Redesigning a two-helix binder against a cadherin-like beta sandwich domain

The target is a cadherin-like beta sandwich domain-containing protein from the Bacteroidota, and the binder is a minibinder of 82 residues. Structures and outcomes alike are computed from modelled interfaces; nothing here has been measured at the bench.

Target sequence: MYKIKSRLIMGGLLIATLSCSVSGCKKDQPNEQPEQTRSSQKDILTFEFFKADNSNLTADYNTLQTGNTIAATLPSGTNLSALKAAFTVSKNAVVLVNGQLQTSQVSVNNFTQPVIYTVKAEDGSTKNYTVTITTR

Starting design: SREEALEFIQELIEEVQNEFLNQRREAKEIKEQLIEAVAQSGLFSEQEKERLIDLIEDEYERFLRLQNEFLSELVEFEEQLQ

The starting design is a pair of long helices joined by a short loop. In the model they lie across a site built from the target's N-terminal helical stretch and the strands and loops of its sandwich. The center of the strand side is greasy: the binder's Ile13, Leu71 and Val75 all rest against the target's Leu64, and the binder's Leu64 covers the target's Leu45 and Thr46. Around this lies a polar rim. The binder's Arg24 pairs with the target's Glu48, Glu26 with Arg7, Asp54 with Lys91, and Arg65 with Asp43. The binder's Gln17 adds a backbone hydrogen bond to the target's Asn62. Each candidate below changes one or two residues of the running best, which at first is this starting design.

The first candidate is A27G + V75K, with one swap in each helix. For the A27G + V75K variant, binding to the target probably persists unchanged, and the running best stays as it was. Val75 rests against the target's Leu64, and Lys75 still does. Ala27 has no steady partner, while Gly27 only grazes the target's Met10. The pose shifts, and the binder's Glu59 gains contact with the target's Leu14. Lysine's long carbon chain can probably cover a leucine much as valine does, which would fit the level result.

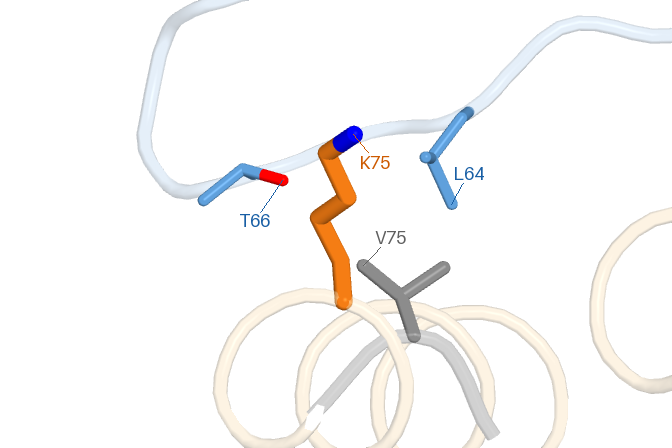
Close-up of V75K, with the old side chain in gray, the new one in orange and the target's Leu64 and Thr66 in blue. The close-ups each come from a single predicted structure, whose polar contacts are dashed; the discussion ignores those that don't recur across predictions.

Next comes Q23I + N68W, with Gln23 in helix 1 and Asn68 in helix 2. For this binder, Q23I + N68W is predicted to hinder binding, so the running best is kept. Gln23 has no steady contact to lose, but the side chain of Asn68 hydrogen-bonds to the backbone of the target's Leu45. The variant's modelled complex is too uncertain for its new contacts to be read. Tryptophan is much larger than asparagine and may not fit so close to a strand, though the two swaps came together and neither can be singled out.

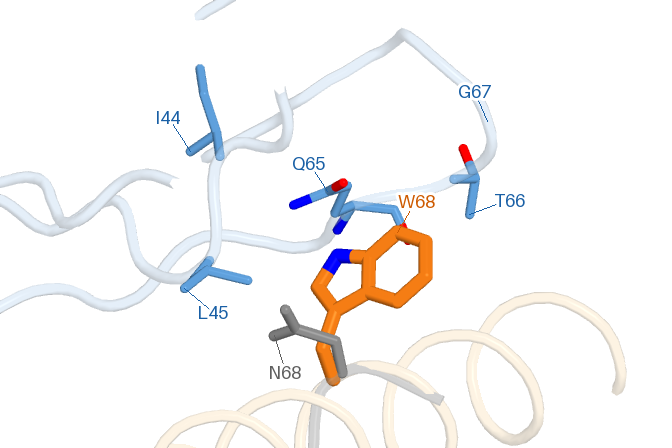
Close-up of N68W, the variant laid onto the earlier design's pose, with the target's Ile44, Leu45, Gln65, Thr66 and Gly67.

The third candidate changes a leucine near the end of helix 1. L34M in the binder is predicted to weaken binding to the target, and it is not carried forward. Leu34 makes no steady contact in the running best, and the variant's placement is too unsure to show what Met34 would meet. The contacts therefore do not explain the loss.

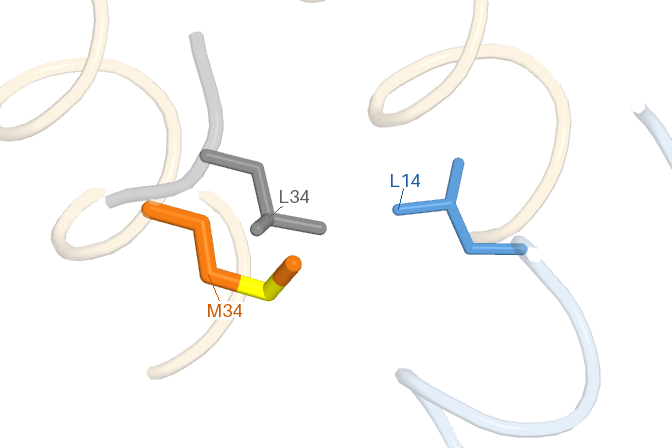
Close-up of L34M, with the target's Leu14.

L66A trims a large greasy side chain in helix 2 down to a single methyl group. When you put L66A into the binder, predicted affinity for the target rises, and this variant becomes the running best. Neither Leu66 nor Ala66 has a steady contact with the target. The one recorded change is a loss elsewhere, as the binder's Gln17 no longer rests against the target's Asn62. Nothing in the contacts accounts for the gain.

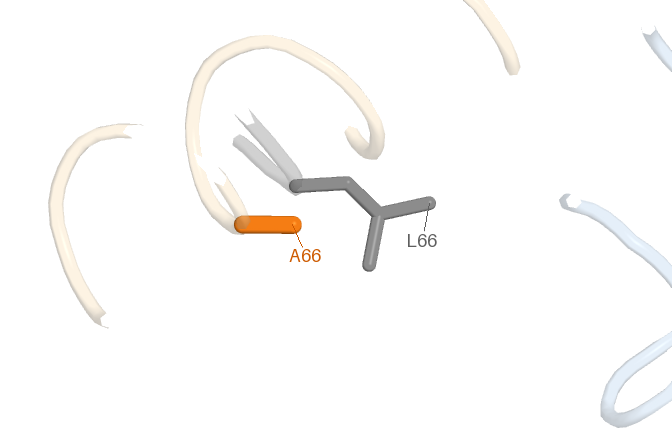
Close-up of L66A, with no target residue close enough to be drawn.

Q17E + S41A pairs a swap in helix 1 with one in the loop between the helices. If Q17E + S41A is introduced into the binder, binding to the target is expected to weaken, so the running best does not change. Gln17 holds a backbone hydrogen bond to the target's Asn62 and lies against its Leu64; Ser41 touches nothing steadily. The variant yields no pose firm enough to read. A negative charge beside a leucine is a plausible burden, but S41A came along with it, so the cause stays open.

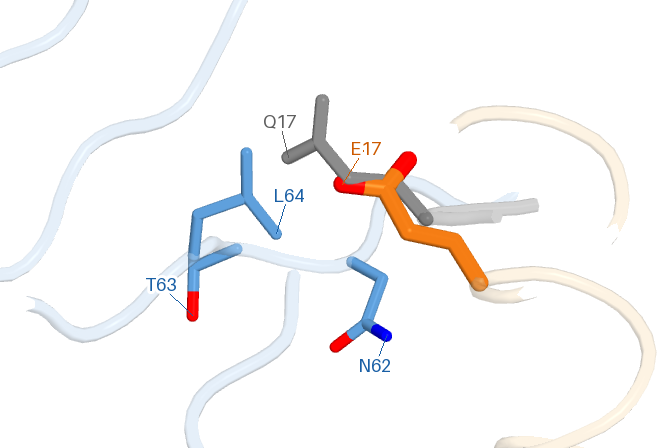
Close-up of Q17E, with the target's Asn62, Thr63 and Leu64.

R24N replaces a long, positively charged side chain in the middle of helix 1 with a short, neutral one. As for R24N, the binder ends up binding far better by prediction, and the variant becomes the running best. Arg24 rests against the target's Thr46, forms a salt bridge with Glu48 and hydrogen-bonds to Asn62. Asn24 keeps only a hydrogen bond to Glu48. The pose shifts: the binder's Leu21 gains the target's Tyr61, while the binder's Arg25 loses a salt bridge with Asp60. A likely reading is that the smaller side chain lets the helix settle better while still answering Glu48.

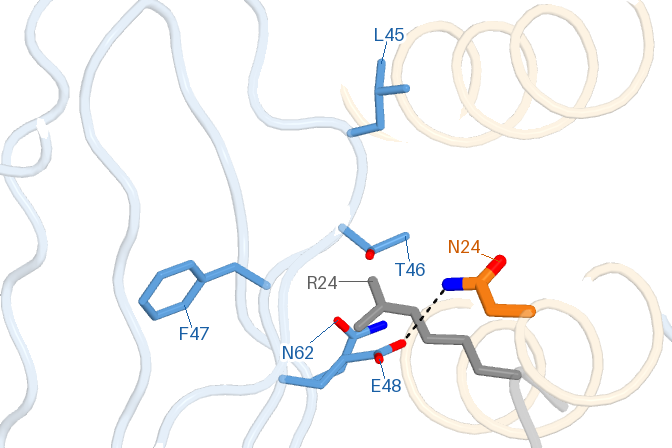
Close-up of R24N, with the target's Leu45, Thr46, Phe47, Glu48 and Asn62.

I30V shaves one carbon from a greasy side chain in the second half of helix 1. For the I30V variant, predicted binding to the target probably persists unchanged, and the running best stands. Neither Ile30 nor Val30 has a steady contact with the target, although the pose moves a little. The two side chains are close in size and character, which suits a level result.

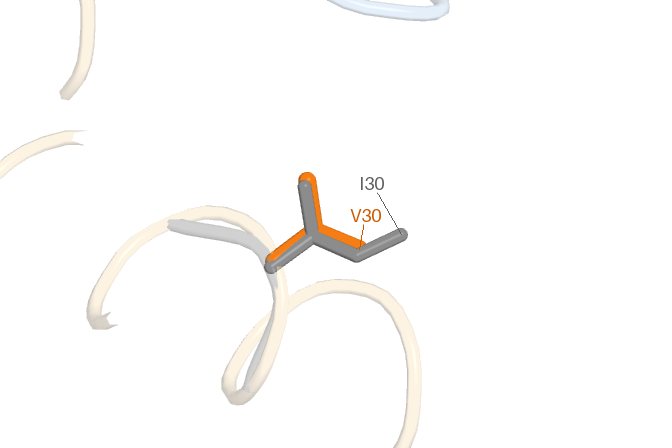
Close-up of I30V, the old binder laid onto the new pose, with no target residue close enough to be drawn.

L71Y puts an aromatic ring with a hydroxyl group into helix 2, at a position facing the target's Leu64. For this binder, L71Y is predicted to hinder binding, and it is set aside. Tyr71 still lies against Leu64 and even adds a hydrogen bond to the target's Asn62. In the shifted pose, however, the binder's Gln17 loses its own contact with Leu64. The larger ring probably crowds its neighbor there, so the new hydrogen bond does not repay the disturbance.

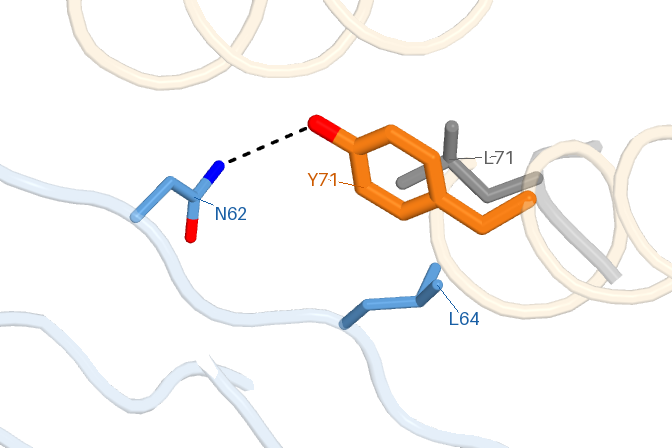
Close-up of L71Y, with the target's Asn62 and Leu64.

N24S returns to position 24 in helix 1, now asparagine, and shortens it again. N24S in the binder is predicted to weaken binding to the target, and by a large margin, so Asn24 stays. Asn24 hydrogen-bonds to the target's Glu48. With Ser24 the modelled complex loses its certainty, and no replacement contact can be claimed. Serine is polar too, but it is shorter, and it may fail to reach Glu48.

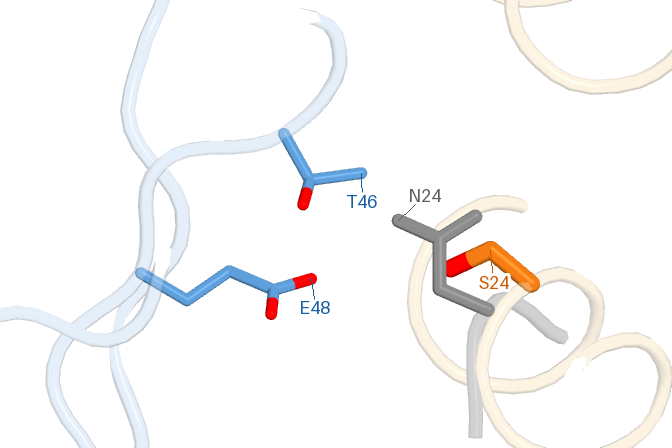
Close-up of N24S, the variant laid onto the earlier design's pose, with the target's Thr46 and Glu48.

E15A removes a negative charge from the first half of helix 1. When you put E15A into the binder, predicted affinity for the target holds, and the running best is unchanged. Position 15 has no steady contact before or after. The pose shifts, and the binder's Glu61 picks up a hydrogen bond to the backbone of the target's Lys91. A side chain with no partner probably has little to lose.

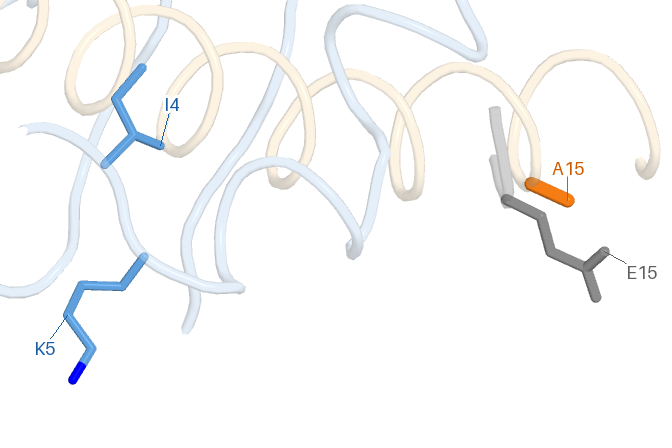
Close-up of E15A, with the target's Ile4 and Lys5.

E15R + V16I goes further at the same place, reversing the charge at position 15 and adding a carbon at its neighbor. If E15R + V16I is introduced into the binder, predicted binding to the target will stay about the same, and the running best is kept. None of the four side chains, old or new, has a steady contact. Glu61 again gains its hydrogen bond to the backbone of the target's Lys91 as the pose shifts. Like E15A, this suggests that the interface asks little of position 15.

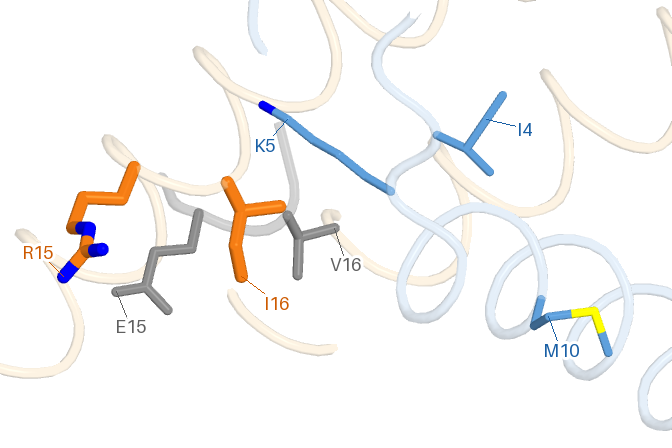
Close-up of E15R + V16I, with the target's Ile4, Lys5 and Met10.

E61S shortens a side chain in helix 2 that lies over the target's Leu45. As for E61S, the binder ends up binding worse by prediction, and Glu61 is retained. Where Glu61 rests against Leu45, Ser61 makes only marginal contact. Serine is simply smaller, and it probably leaves that leucine less well covered.

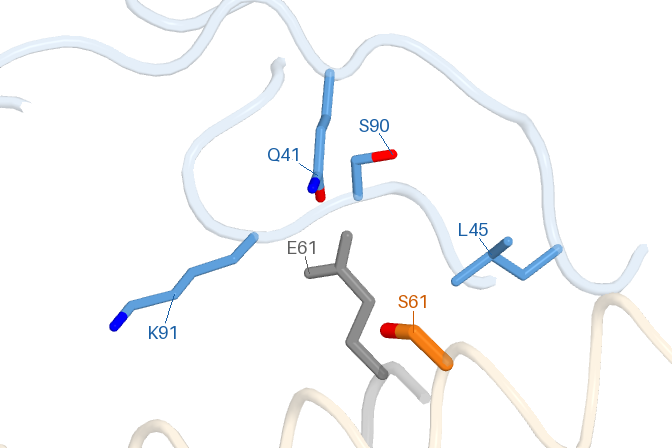
Close-up of E61S, with the target's Gln41, Leu45, Ser90 and Lys91.

Q17F + E19S alters two neighboring positions on helix 1. For the Q17F + E19S variant, predicted binding to the target probably deteriorates, and sharply, so neither swap is carried forward. In the running best, Gln17 has a backbone hydrogen bond to the target's Asn62, a side-chain hydrogen bond to the backbone of Thr63, and contact with Leu64. Phe17 keeps the first and lies against all three residues, but its side chain cannot hydrogen-bond to Thr63. Glu19 has a salt bridge with the target's Arg7, while Ser19 only brushes Met10. Elsewhere, the binder's Glu61 gains a hydrogen bond to the backbone of Lys91, and its Phe63 gains Leu14 and Thr17. The lost polar links probably outweigh these gains, though which swap matters more cannot be told.

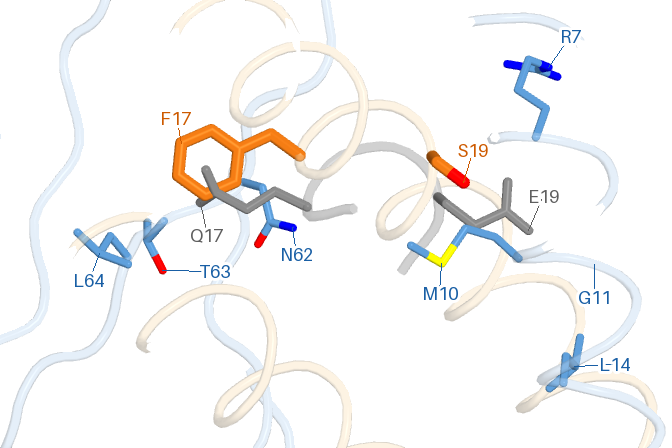
Close-up of Q17F + E19S, with the target's Arg7, Met10, Gly11, Leu14, Asn62, Thr63 and Leu64.

F70L exchanges an aromatic side chain in helix 2 for a smaller greasy one. For this binder, F70L is predicted to be binding-neutral, and the running best stays. Neither Phe70 nor Leu70 touches the target steadily, and the pose shifts without any recorded gain or loss. With no contact at stake, a small effect is unsurprising.

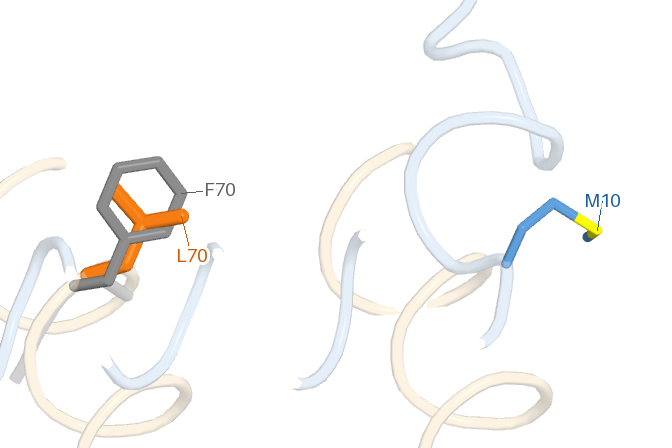
Close-up of F70L, with the target's Met10.

D58E lengthens an acidic side chain in helix 2 by one carbon and keeps its charge. D58E in the binder is predicted to leave binding to the target as it is, so Asp58 remains. Asp58 has only a fringe contact with the target's Lys26, and Glu58 has none that is steady. The binder's Glu61 gains a hydrogen bond to the backbone of Lys91. So slight a contact is probably cheap to lose.

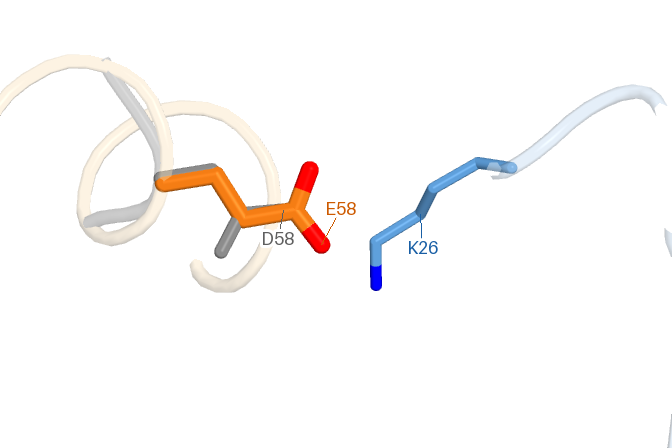
Close-up of D58E, the old binder laid onto the new pose, with the target's Lys26.

E61Y goes the opposite way from serine at position 61, bringing in a bulky ring. When you put E61Y into the binder, predicted affinity for the target falls a long way, and Glu61 stays. Tyr61 leaves the target's Leu45 and lies against Thr88 and Lys91 instead. As the pose shifts, the binder's Asp58 gains a salt bridge with Lys91 and its Asn68 a hydrogen bond to the backbone of Ile44, but its Arg65 no longer rests against Asp43. The ring is probably too large for the place over Leu45, just as serine seems too small to cover it.

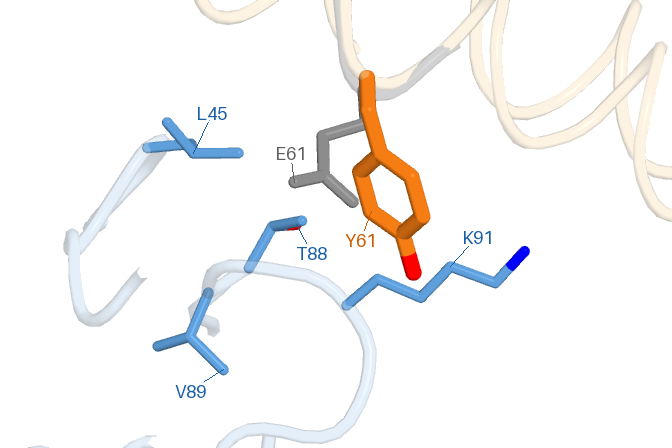
Close-up of E61Y, the old binder laid onto the new pose, with the target's Leu45, Thr88, Val89 and Lys91.

Q47R + L55Q changes two residues in the first half of helix 2. If Q47R + L55Q is introduced into the binder, predicted binding to the target will improve, and the pair enters the running best. Position 47 has no steady contact as glutamine or as arginine. Leu55 has none either, but Gln55 hydrogen-bonds to the target's Ser21, and the pose shifts. A polar side chain facing a serine is a sensible source of the gain, yet the swaps were not tried apart, so a share for Arg47 cannot be excluded.

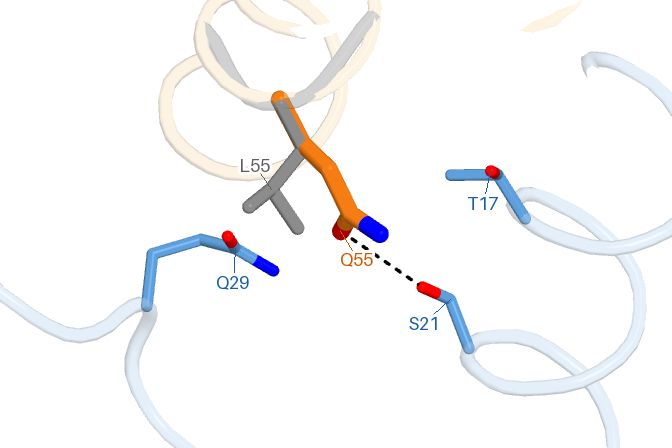
Close-up of L55Q, the old binder laid onto the new pose, with the target's Thr17, Ser21 and Gln29.

L34Q revisits position 34 near the end of helix 1, this time with a polar side chain. As for L34Q, the binder ends up binding worse by prediction, and Leu34 is kept. In the current pose Leu34 rests against the target's Leu14, whereas Gln34 moves over to Leu18. An amide is probably a poorer partner than leucine for these greasy residues. That reasoning does not cover the earlier loss with methionine, which is greasy too.

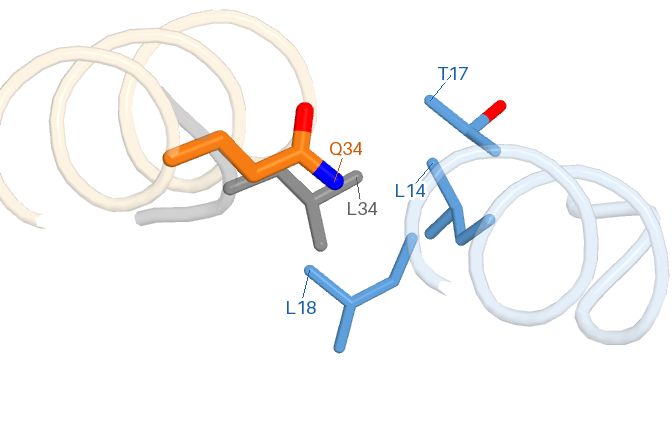
Close-up of L34Q, with the target's Leu14, Thr17 and Leu18.

E57D shortens an acidic side chain in helix 2 without changing its charge. For the E57D variant, predicted binding to the target probably persists unchanged, and the running best is not replaced. Glu57 has no steady contact, and Asp57 gains only a glancing one with the target's Lys91 as the pose shifts. So faint a contact probably counts for little.

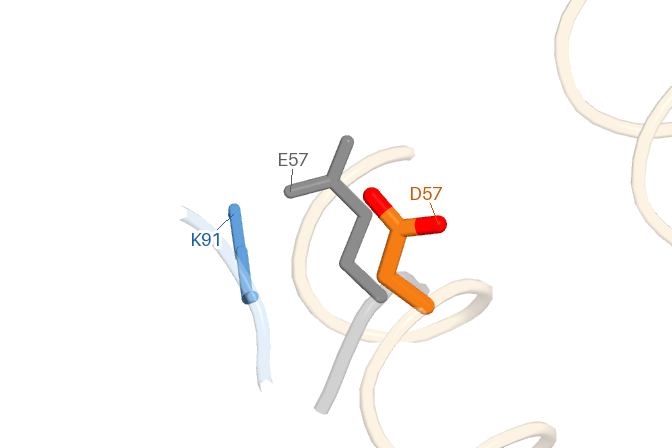
Close-up of E57D, with the target's Lys91.

The overall best is therefore the design that carries R24N, Q47R, L55Q and L66A. It is predicted to bind far better than the starting design, and its modelled interface is a confident one.

Final design: SREEALEFIQELIEEVQNEFLNQNREAKEIKEQLIEAVAQSGLFSEREKERLIDQIEDEYERFLRAQNEFLSELVEFEEQLQ

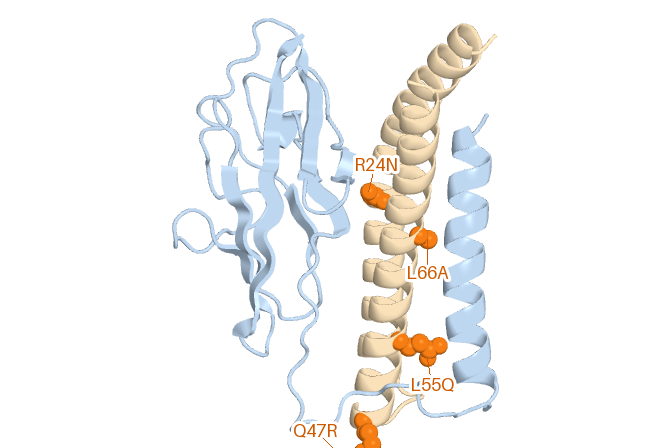
The whole final complex, with the target in pale blue, the binder in pale orange and the side chains that differ from the start as orange spheres.

What does this target want from a binder? On the strand side, the predictions favor a greasy patch over the target's Leu64, supplied by the binder's Ile13, Leu71 and Val75. Leucine is the better choice at position 71, since tyrosine is predicted to cost affinity there. Position 75 seems to accept lysine, though that was seen only alongside A27G. The target's Leu45 wants cover from a side chain of middling length at position 61, where glutamate is favored over both serine and tyrosine.

The polar rim is exacting. Position 24, facing the target's Glu48, favors asparagine over the longer arginine and the shorter serine. Glutamine is the safe choice at position 17, where it reaches the target's Asn62, Thr63 and Leu64, although both alternatives there came with a second swap. The same caution applies to keeping Glu19, Gln23 and Asn68, and to crediting Gln55 for its link to Ser21. In the final model, the binder's Glu26, Glu48, Asp54 and Arg65 form salt bridges with the target's Arg7, Lys26, Lys91 and Asp43. None of these four was varied, so they are reasonable to keep but unproven even by prediction.

Against the target's N-terminal helix, leucine is favored at position 34 over methionine and glutamine. Alanine is favored at position 66, for reasons the contacts do not show. Positions 15, 30, 57, 58 and 70 tolerate the swaps tried, which makes them better places for other design needs than for seeking affinity.

Above all, the predictions advise against forcing large aromatic rings into this interface. Tyrosine at 61 or 71 is predicted to weaken binding, as are the pairs that bring phenylalanine to 17 or tryptophan to 68. A new contact is no guarantee of a gain either: several of the weaker candidates make one while disturbing others that the running best already has.